Side-chain preferences of a minibinder against MIX23

The surface of protein MIX23 covered by this binder runs from the N-terminal segment along one helix, acidic at one end and more hydrophobic toward the other, and onto a patch of small side chains on another helix. The binder is a 63-residue miniprotein that lays two helices across it.

Target sequence: MAAPSGGVNCEEFAEFQELLKVMRTIDDRIVHELNTTVPTASFAGKIDASQTCKQLYESLMAAHASRDRVIKNCIAQTSAVVKNLREEREKNLDDLTLLKQLRKEQTKLKWMQSELNVEEVVNDRSWKVFNERCRIHFKPPKNE

Starting binder sequence: QSSSAEENFMRELREAIERRIAYLKRRVRDARRDGDLSEAEIRELERLIRILKRFKKRFFPNQ

Backbone model:
Amino acid sequence: MAAPSGGVNCEEFAEFQELLKVMRTIDDRIVHELNTTVPTASFAGKIDASQTCKQLYESLMAAHASRDRVIKNCIAQTSAVVKNLREEREKNLDDLTLLKQLRKEQTKLKWMQSELNVEEVVNDRSWKVFNERCRIHFKPPKNE
Amino acid sequence: QSSSAEENFMRELREAIERRIAYLKRRVRDARRDGDLSEAEIRELERLIRILKRFKKRFFPNQ
């Protein structure tokens, strides 16, 4: 089980963001390996390049799935907090602390949702490099 | 269940956390030597190191 989602403190946006930053460096390492190891393995033989590309494909899939799960899990948790705060606010419209909490959580939710847009950019860049380096060595399984 | 693939990913994550911690520690040492960051900036880097150490403890509690 990829356990990072179970250990993430979604209450603290800075910690959520720092975890994503670290996890995104996995893509940086894979891109570096694509640009160095795949060309070197290609000189050593096609079989070595094909095996390297398969391993890197699986690494990208796992890294992207793990980050997606972390983000969506925190969005779900924060959405539930927002829903509960809206219900409590309806009972206590004069409570300014509750209003401040609601606005804080709504802002955090918006920032977390924007991380999916960042993920799309990061993922597309990683896959572009993968296809450029590996398309002659490895065919990804078709999605049906 | 592919425990080998899951083990490989978790190892990758642990290594990424460790690389980030090592980088931040070097950055603090270099900043103190060279004086190119304020004390507040150094404290923020040290805070990030503490966050990453908590991730490591939570995700990899026995190593």

Every structure here is predicted, and every effect reflects a computed assessment of the interface rather than a measurement. Each round is compared with the reference, the best design up to that point. Mutations are always in the binder, and the residues they contact belong to the target.

Round 1 makes Glu12Met/Asp36Ser. Glu12, on the first helix, lies against target Ile26 and forms a salt bridge with Arg29, while Asp36 sits in a loop with no lasting contact. Predicted affinity rises, and the variant becomes the reference. Met12 reaches both Ile26 and Ile30, suggesting that a flexible nonpolar chain suits this patch. Ser36 stays off the target, though its share cannot be separated.

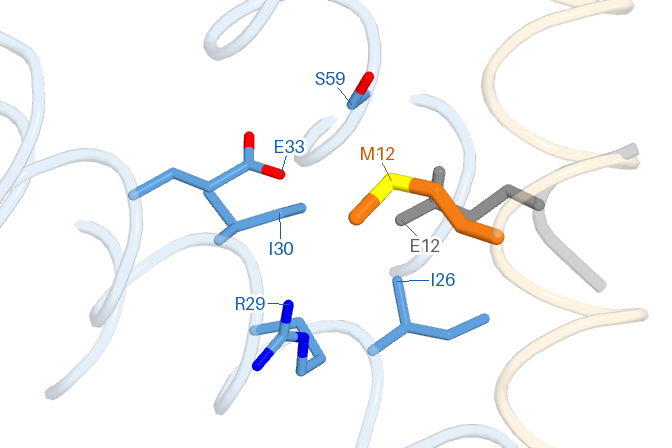
Glu12Met beside target Ile26, Arg29 and Ile30, with the old side chain gray, the new one orange and target residues blue. Throughout, dashed lines are the polar contacts of just the one model drawn; the text follows the consensus of the predictions, so the two can differ.

Round 2 adds Phe9Leu/Arg19Thr/Arg47Glu. Phe9 covers target Ile26, Ala62, Ala63 and Ser66, Arg19 presses against the like-charged Arg29, and Arg47 pairs with target Glu12. The result is a predicted gain, and all three mutations are carried forward. Leu9 keeps the ring's partners except Ser66, while Thr19 and Glu47 make no stable contact. Relief of repulsion near target Arg29 may contribute, although binder Arg11 now approaches that charge.

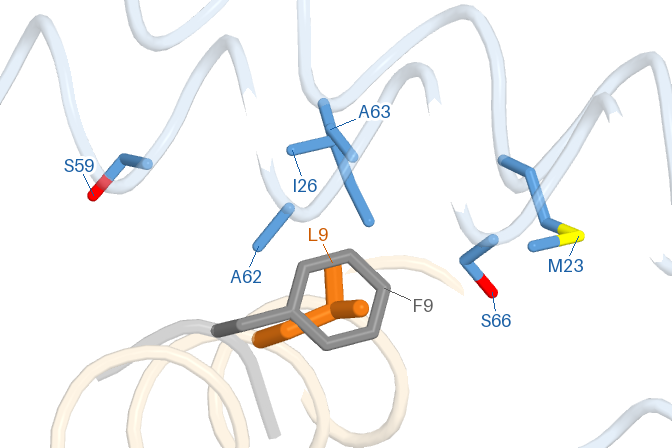
Phe9Leu among target Ile26, Ala62, Ala63 and Ser66.

In round 3 the mutations are Glu15Tyr/Ile51Tyr/Leu52His. The binder's Glu15 pairs with target Arg29. On the second helix, Ile51 rests on target Ala14, Glu15 and Glu18, and Leu52 on Glu18. Predicted affinity falls sharply. Tyr51 and His52 hydrogen-bond to the target's Glu15 backbone and Glu18, respectively, but Tyr15 only grazes Arg29. The lost salt bridge and disturbed packing may outweigh the new bonds.

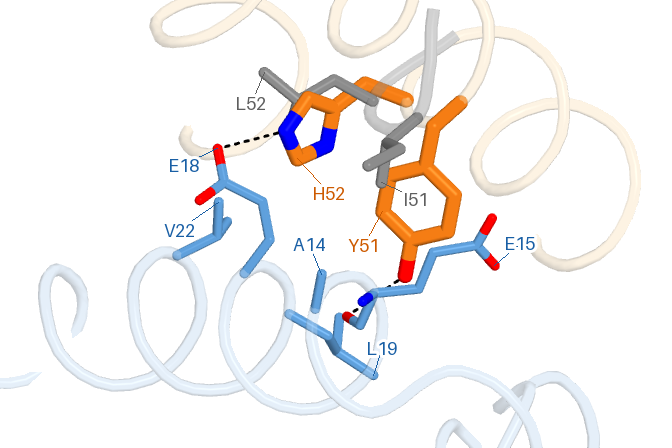
Ile51Tyr/Leu52His facing target Ala14, Glu15 and Glu18.

Round 4, Ile51Thr/Phe60Leu, changes the same isoleucine along with a loop phenylalanine that has no regular partner. The predicted loss is large. Thr51 hydrogen-bonds to target Glu15 but gives up Ala14 and Glu18, and binder Phe55 also leaves that Glu15. Since Leu60 remains off the interface, reduced packing at position 51 is the likelier cause.

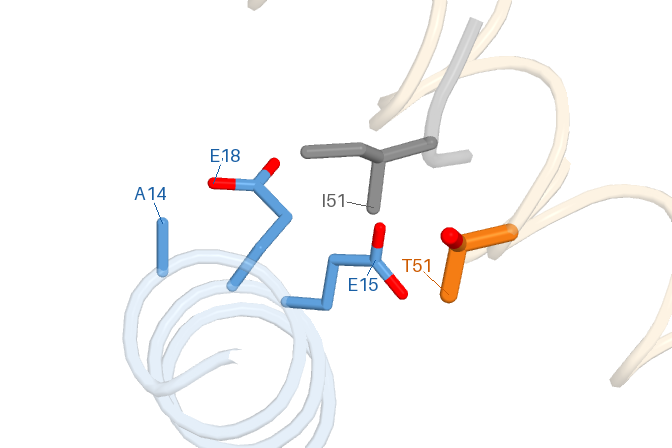
Ile51Thr with target Ala14, Glu15 and Glu18.

Round 5 combines Arg20Asn/Arg54Asn/Phe60Val. Arg20 bridges to target Glu18 and lies along Lys21 and Val22, Arg54 bridges to target Glu15, and Phe60 has no steady contact. Predicted affinity drops steeply. The binder can no longer be placed reliably, so new contacts cannot be read. Removing positive charges opposite the acidic patch is a plausible explanation.

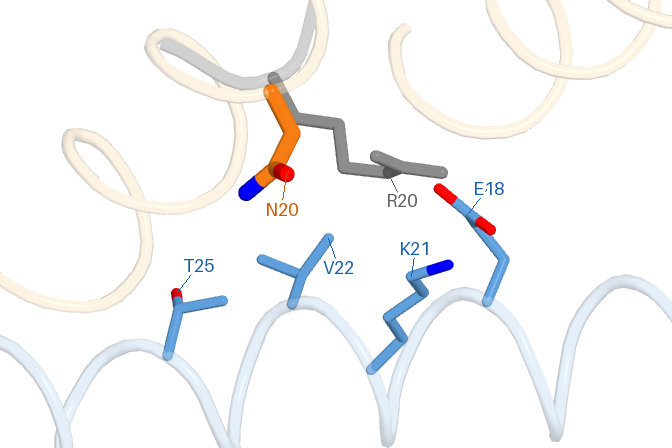
Arg20Asn, superposed on the reference pose, near target Glu18, Lys21 and Val22.

Round 6 tests Phe59Tyr alone, at a ring that touches target Pro4, Gly7 and Leu19. Predicted affinity is essentially unchanged, and the reference stays. Tyr59 settles against Ala3 and Pro4, apparently trading one set of contacts for a comparable one.

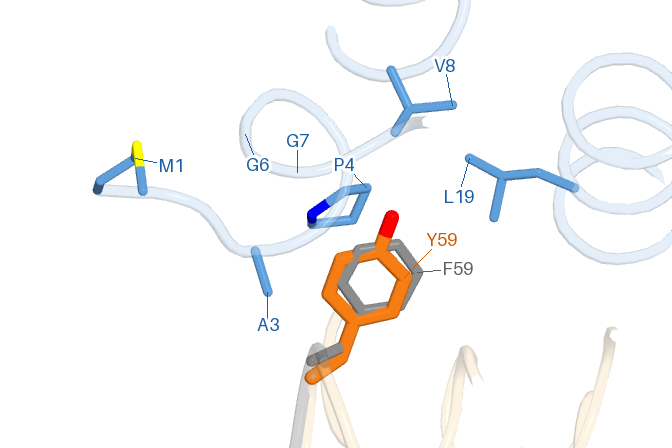
Phe59Tyr near target Ala3, Pro4, Gly7 and Leu19.

Round 7 makes Leu52Asn, where the leucine leans on target Glu18. Predicted affinity rises, and Asn52 joins the reference. It stays against Glu18 and adds a hydrogen bond, so a small amide probably suits the carboxylate better than a hydrocarbon does. Histidine also bonds there in round 3, but its bulk or the accompanying mutations may hide any benefit.

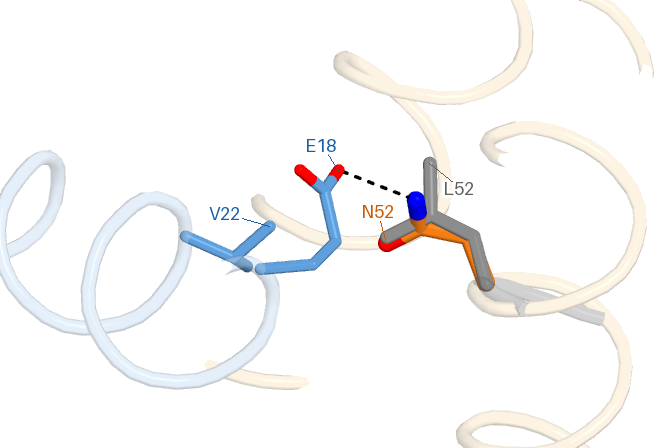
Leu52Asn beside target Glu18 and Val22.

Round 8 brings Asn8His/Arg20Trp/Arg58Pro. Asn8 brushes target Ser59, Arg20 pairs with Glu18, and Arg58 both hydrogen-bonds to the Gly7 backbone and bridges to target Glu15. A large predicted loss follows. The binder docks differently, with Trp20 on Ile26, Arg29 and Ile30, Pro58 on Ala3, and His8 just reaching Arg69. Losing the arginines probably unseats it, and proline may also strain the second helix.

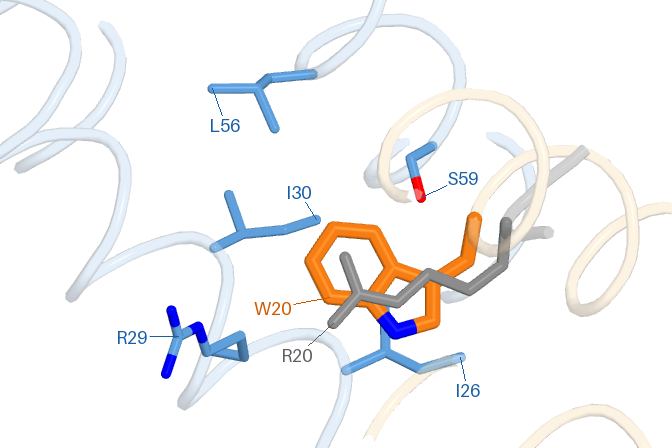
Arg20Trp near target Ile26, Arg29 and Ile30, with the reference binder superposed on the variant's pose.

Round 9 tries Leu13Trp/Glu15Gln/Arg58Asn. Leu13 touches target Pro4 and Ile26, binder Glu15 pairs with Arg29, and Arg58 holds target Gly7 and Glu15. Predicted affinity falls. Trp13 spreads over Leu19, Met23 and Ile26, but Gln15 and Asn58 hardly reach the target. The ring's packing apparently fails to make up for the missing salt bridges.

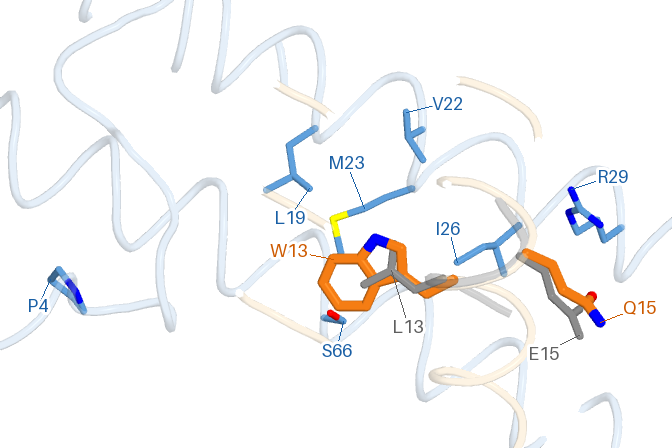
Leu13Trp/Glu15Gln with target Leu19, Met23, Ile26 and Arg29.

Round 10 pairs Ile51Asn/Phe59Ser. Ile51 lies across target Ala14, Glu15 and Glu18, and Phe59 across Ala3, Pro4, Gly7 and Leu19. Here predicted affinity falls a long way. Asn51 retains only target Glu15, and Ser59 scarcely meets Gly7. Short polar side chains seem unable to cover these surfaces, though the loss cannot be divided between them.

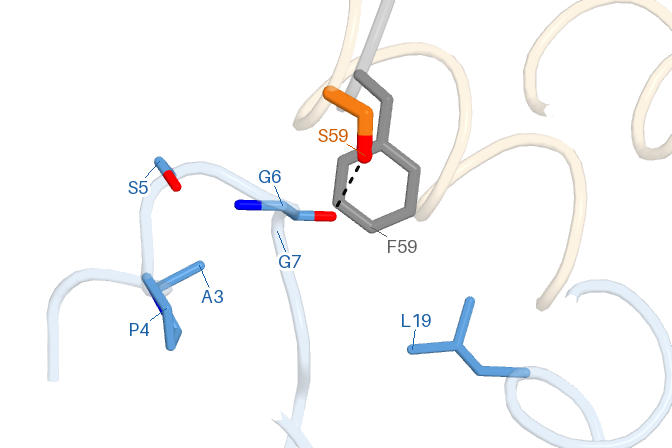
Phe59Ser opposite target Ala3, Pro4, Gly7 and Leu19.

In round 11, Leu24Val/Leu48Phe alters two leucines near target Glu18, which Leu48 contacts and Leu24 only skims. The predicted loss is again large. No dependable binding pose emerges, so contacts offer no explanation. One possibility is that the changed shapes upset packing between the binder's own helices.

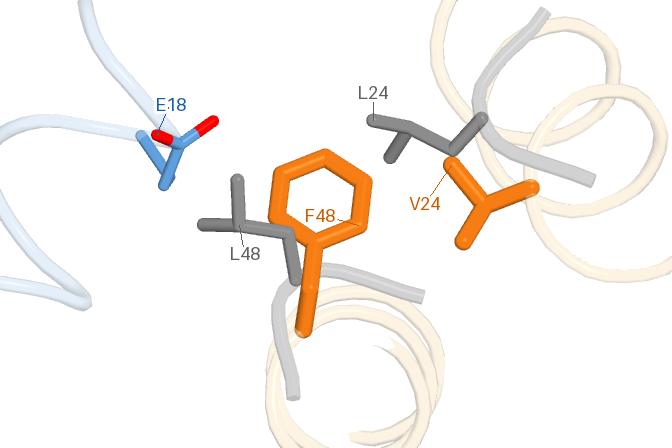
Leu24Val/Leu48Phe around target Glu18.

Round 12 makes Leu13Ile/Arg58Tyr/Phe59Met. All three original residues touch the target's N-terminal segment, with Leu13 also reaching Ile26, Arg58 reaching target Glu15, and Phe59 reaching Leu19. This gives a predicted loss. Ile13 keeps only Ile26, Tyr58 rests on Gly7 without the arginine's polar bonds, and Met59 touches Gly6 and Leu19. Binder Met10 also leaves target Pro4, pointing to a looser hold on the N-terminus.

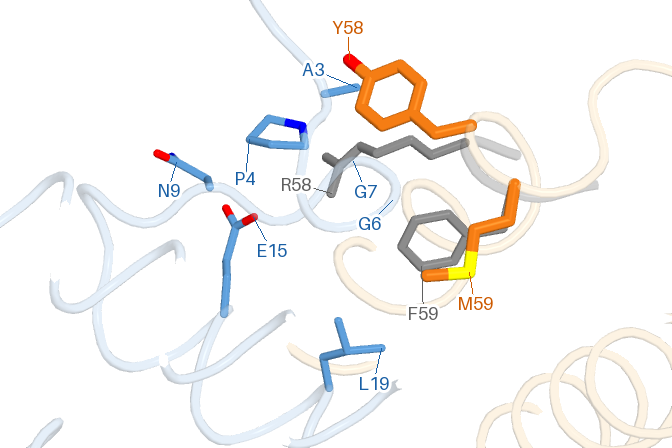
Arg58Tyr/Phe59Met near target Pro4, Gly6, Gly7, Glu15 and Leu19.

Round 13 introduces Glu6Tyr/Arg11Val. Glu6 grazes target Met1, and Arg11 sits close to the positive Arg29. Predicted affinity holds level, and neither mutation is kept. Tyr6 hydrogen-bonds to the Ala3 backbone and Val11 removes the like-charge pairing. Both look helpful, so the contacts do not explain the result.

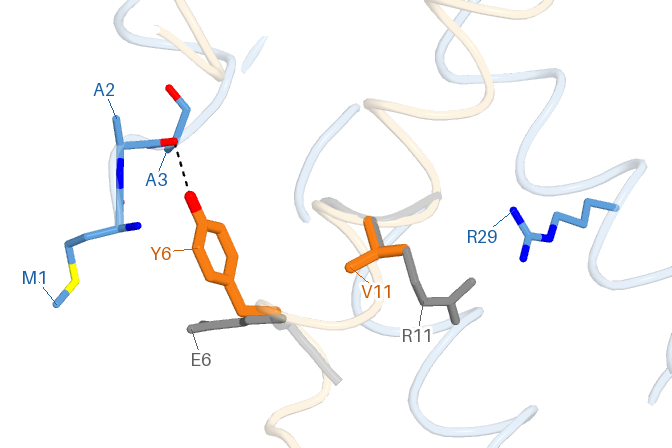
Glu6Tyr/Arg11Val with target Met1, Ala3 and Arg29.

Round 14 tests Phe55Leu, at a ring lying on target Glu15, Glu18 and Leu19. There is little predicted change, and Phe55 stays. Leucine reaches the same residues, so aromaticity seems dispensable here, even though some packing elsewhere is lost.

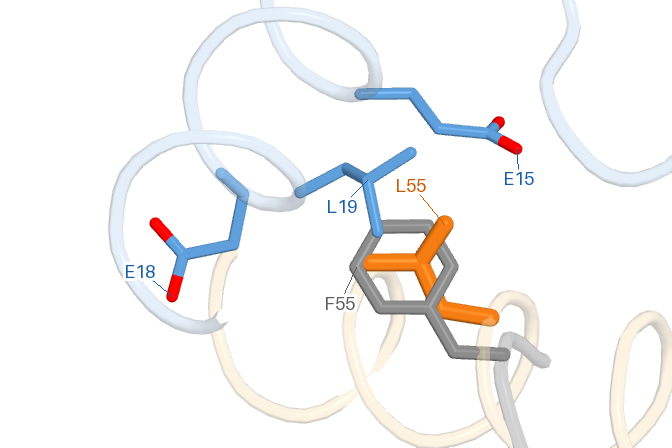
Phe55Leu against target Glu15, Glu18 and Leu19.

Round 15 makes Leu9Tyr, where the leucine meets target Ile26, Ala62 and Ala63. Predicted affinity is about the same, so Leu9 remains. Tyrosine preserves that packing and hydrogen-bonds to Ser66, but binder Arg58 loses its salt bridge to target Glu15, which may offset the new bond.

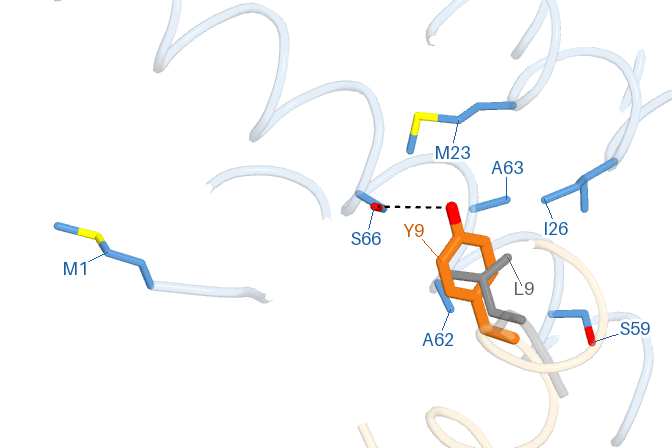
Leu9Tyr among target Ile26, Ala62, Ala63 and Ser66.

Round 16 combines Gln1His/Ala5Tyr/Phe55Gln. Gln1 has no lasting contact, Ala5 touches target Glu58, and Phe55 covers target Glu15, Glu18 and Leu19. Predicted affinity falls. His1 remains free and Tyr5 stays on Glu58, while Gln55 hydrogen-bonds to the target's Glu15 backbone but packs only against Leu19. Given that leucine is tolerated, lost nonpolar coverage at position 55 is the likeliest reason.

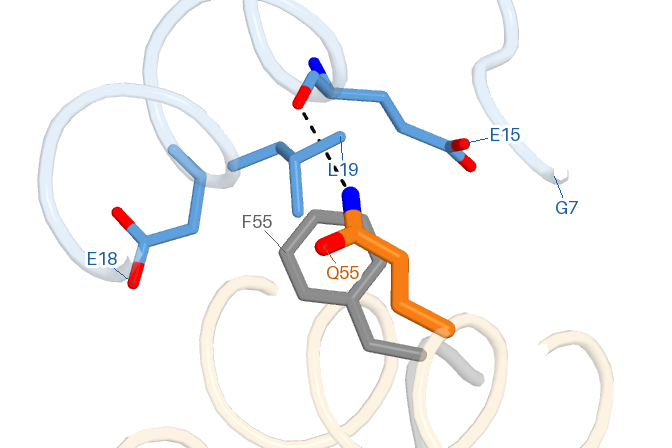
Phe55Gln beside target Glu15, Glu18 and Leu19.

The best design overall is the reference from round 7, carrying Phe9Leu/Glu12Met/Arg19Thr/Asp36Ser/Arg47Glu/Leu52Asn. Its predicted affinity is far above that of the start, and its interface is modelled with confidence.

Final binder sequence: QSSSAEENLMRMLREAIETRIAYLKRRVRDARRDGSLSEAEIRELEELIRINKRFKKRFFPNQ

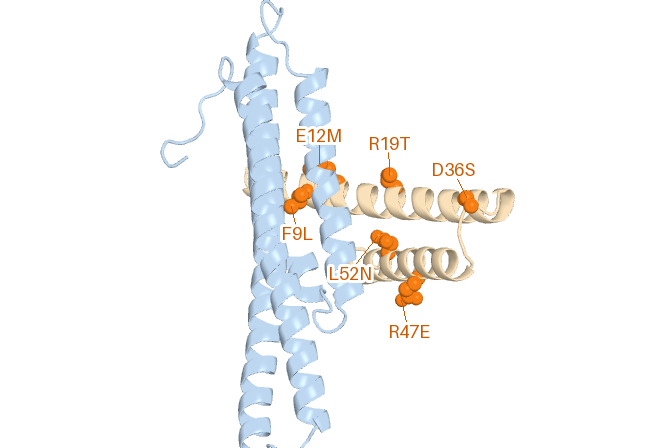
The final complex, with the target pale blue, the binder pale orange and side chains that differ from the start as orange spheres.

On the binder's first helix, the predictions favor nonpolar side chains around target Ile26 and Ile30: leucine or tyrosine at 9, methionine at 12 and leucine at 13. Near target Arg29 they favor an acid at 15 and a neutral residue at 19. The target's Glu15 and Glu18 are best met by arginines at 20, 54 and 58, with packing from binder Leu48, Ile51 and phenylalanine or leucine at 55. Asparagine at 52 adds a hydrogen bond there and is the only predicted gain traced to a single mutation. Phenylalanine or tyrosine at 59 covers the target's N-terminal segment.

The predictions disfavor removing the salt-bridging residues at 15, 20, 54 and 58, placing polar side chains at 51 or 55, shrinking 59, putting proline at 58, and reshaping the leucines at 24 and 48, although each warning rests on combined mutations. On this surface, a new hydrogen bond appears worth having only when the surrounding packing and salt bridges survive.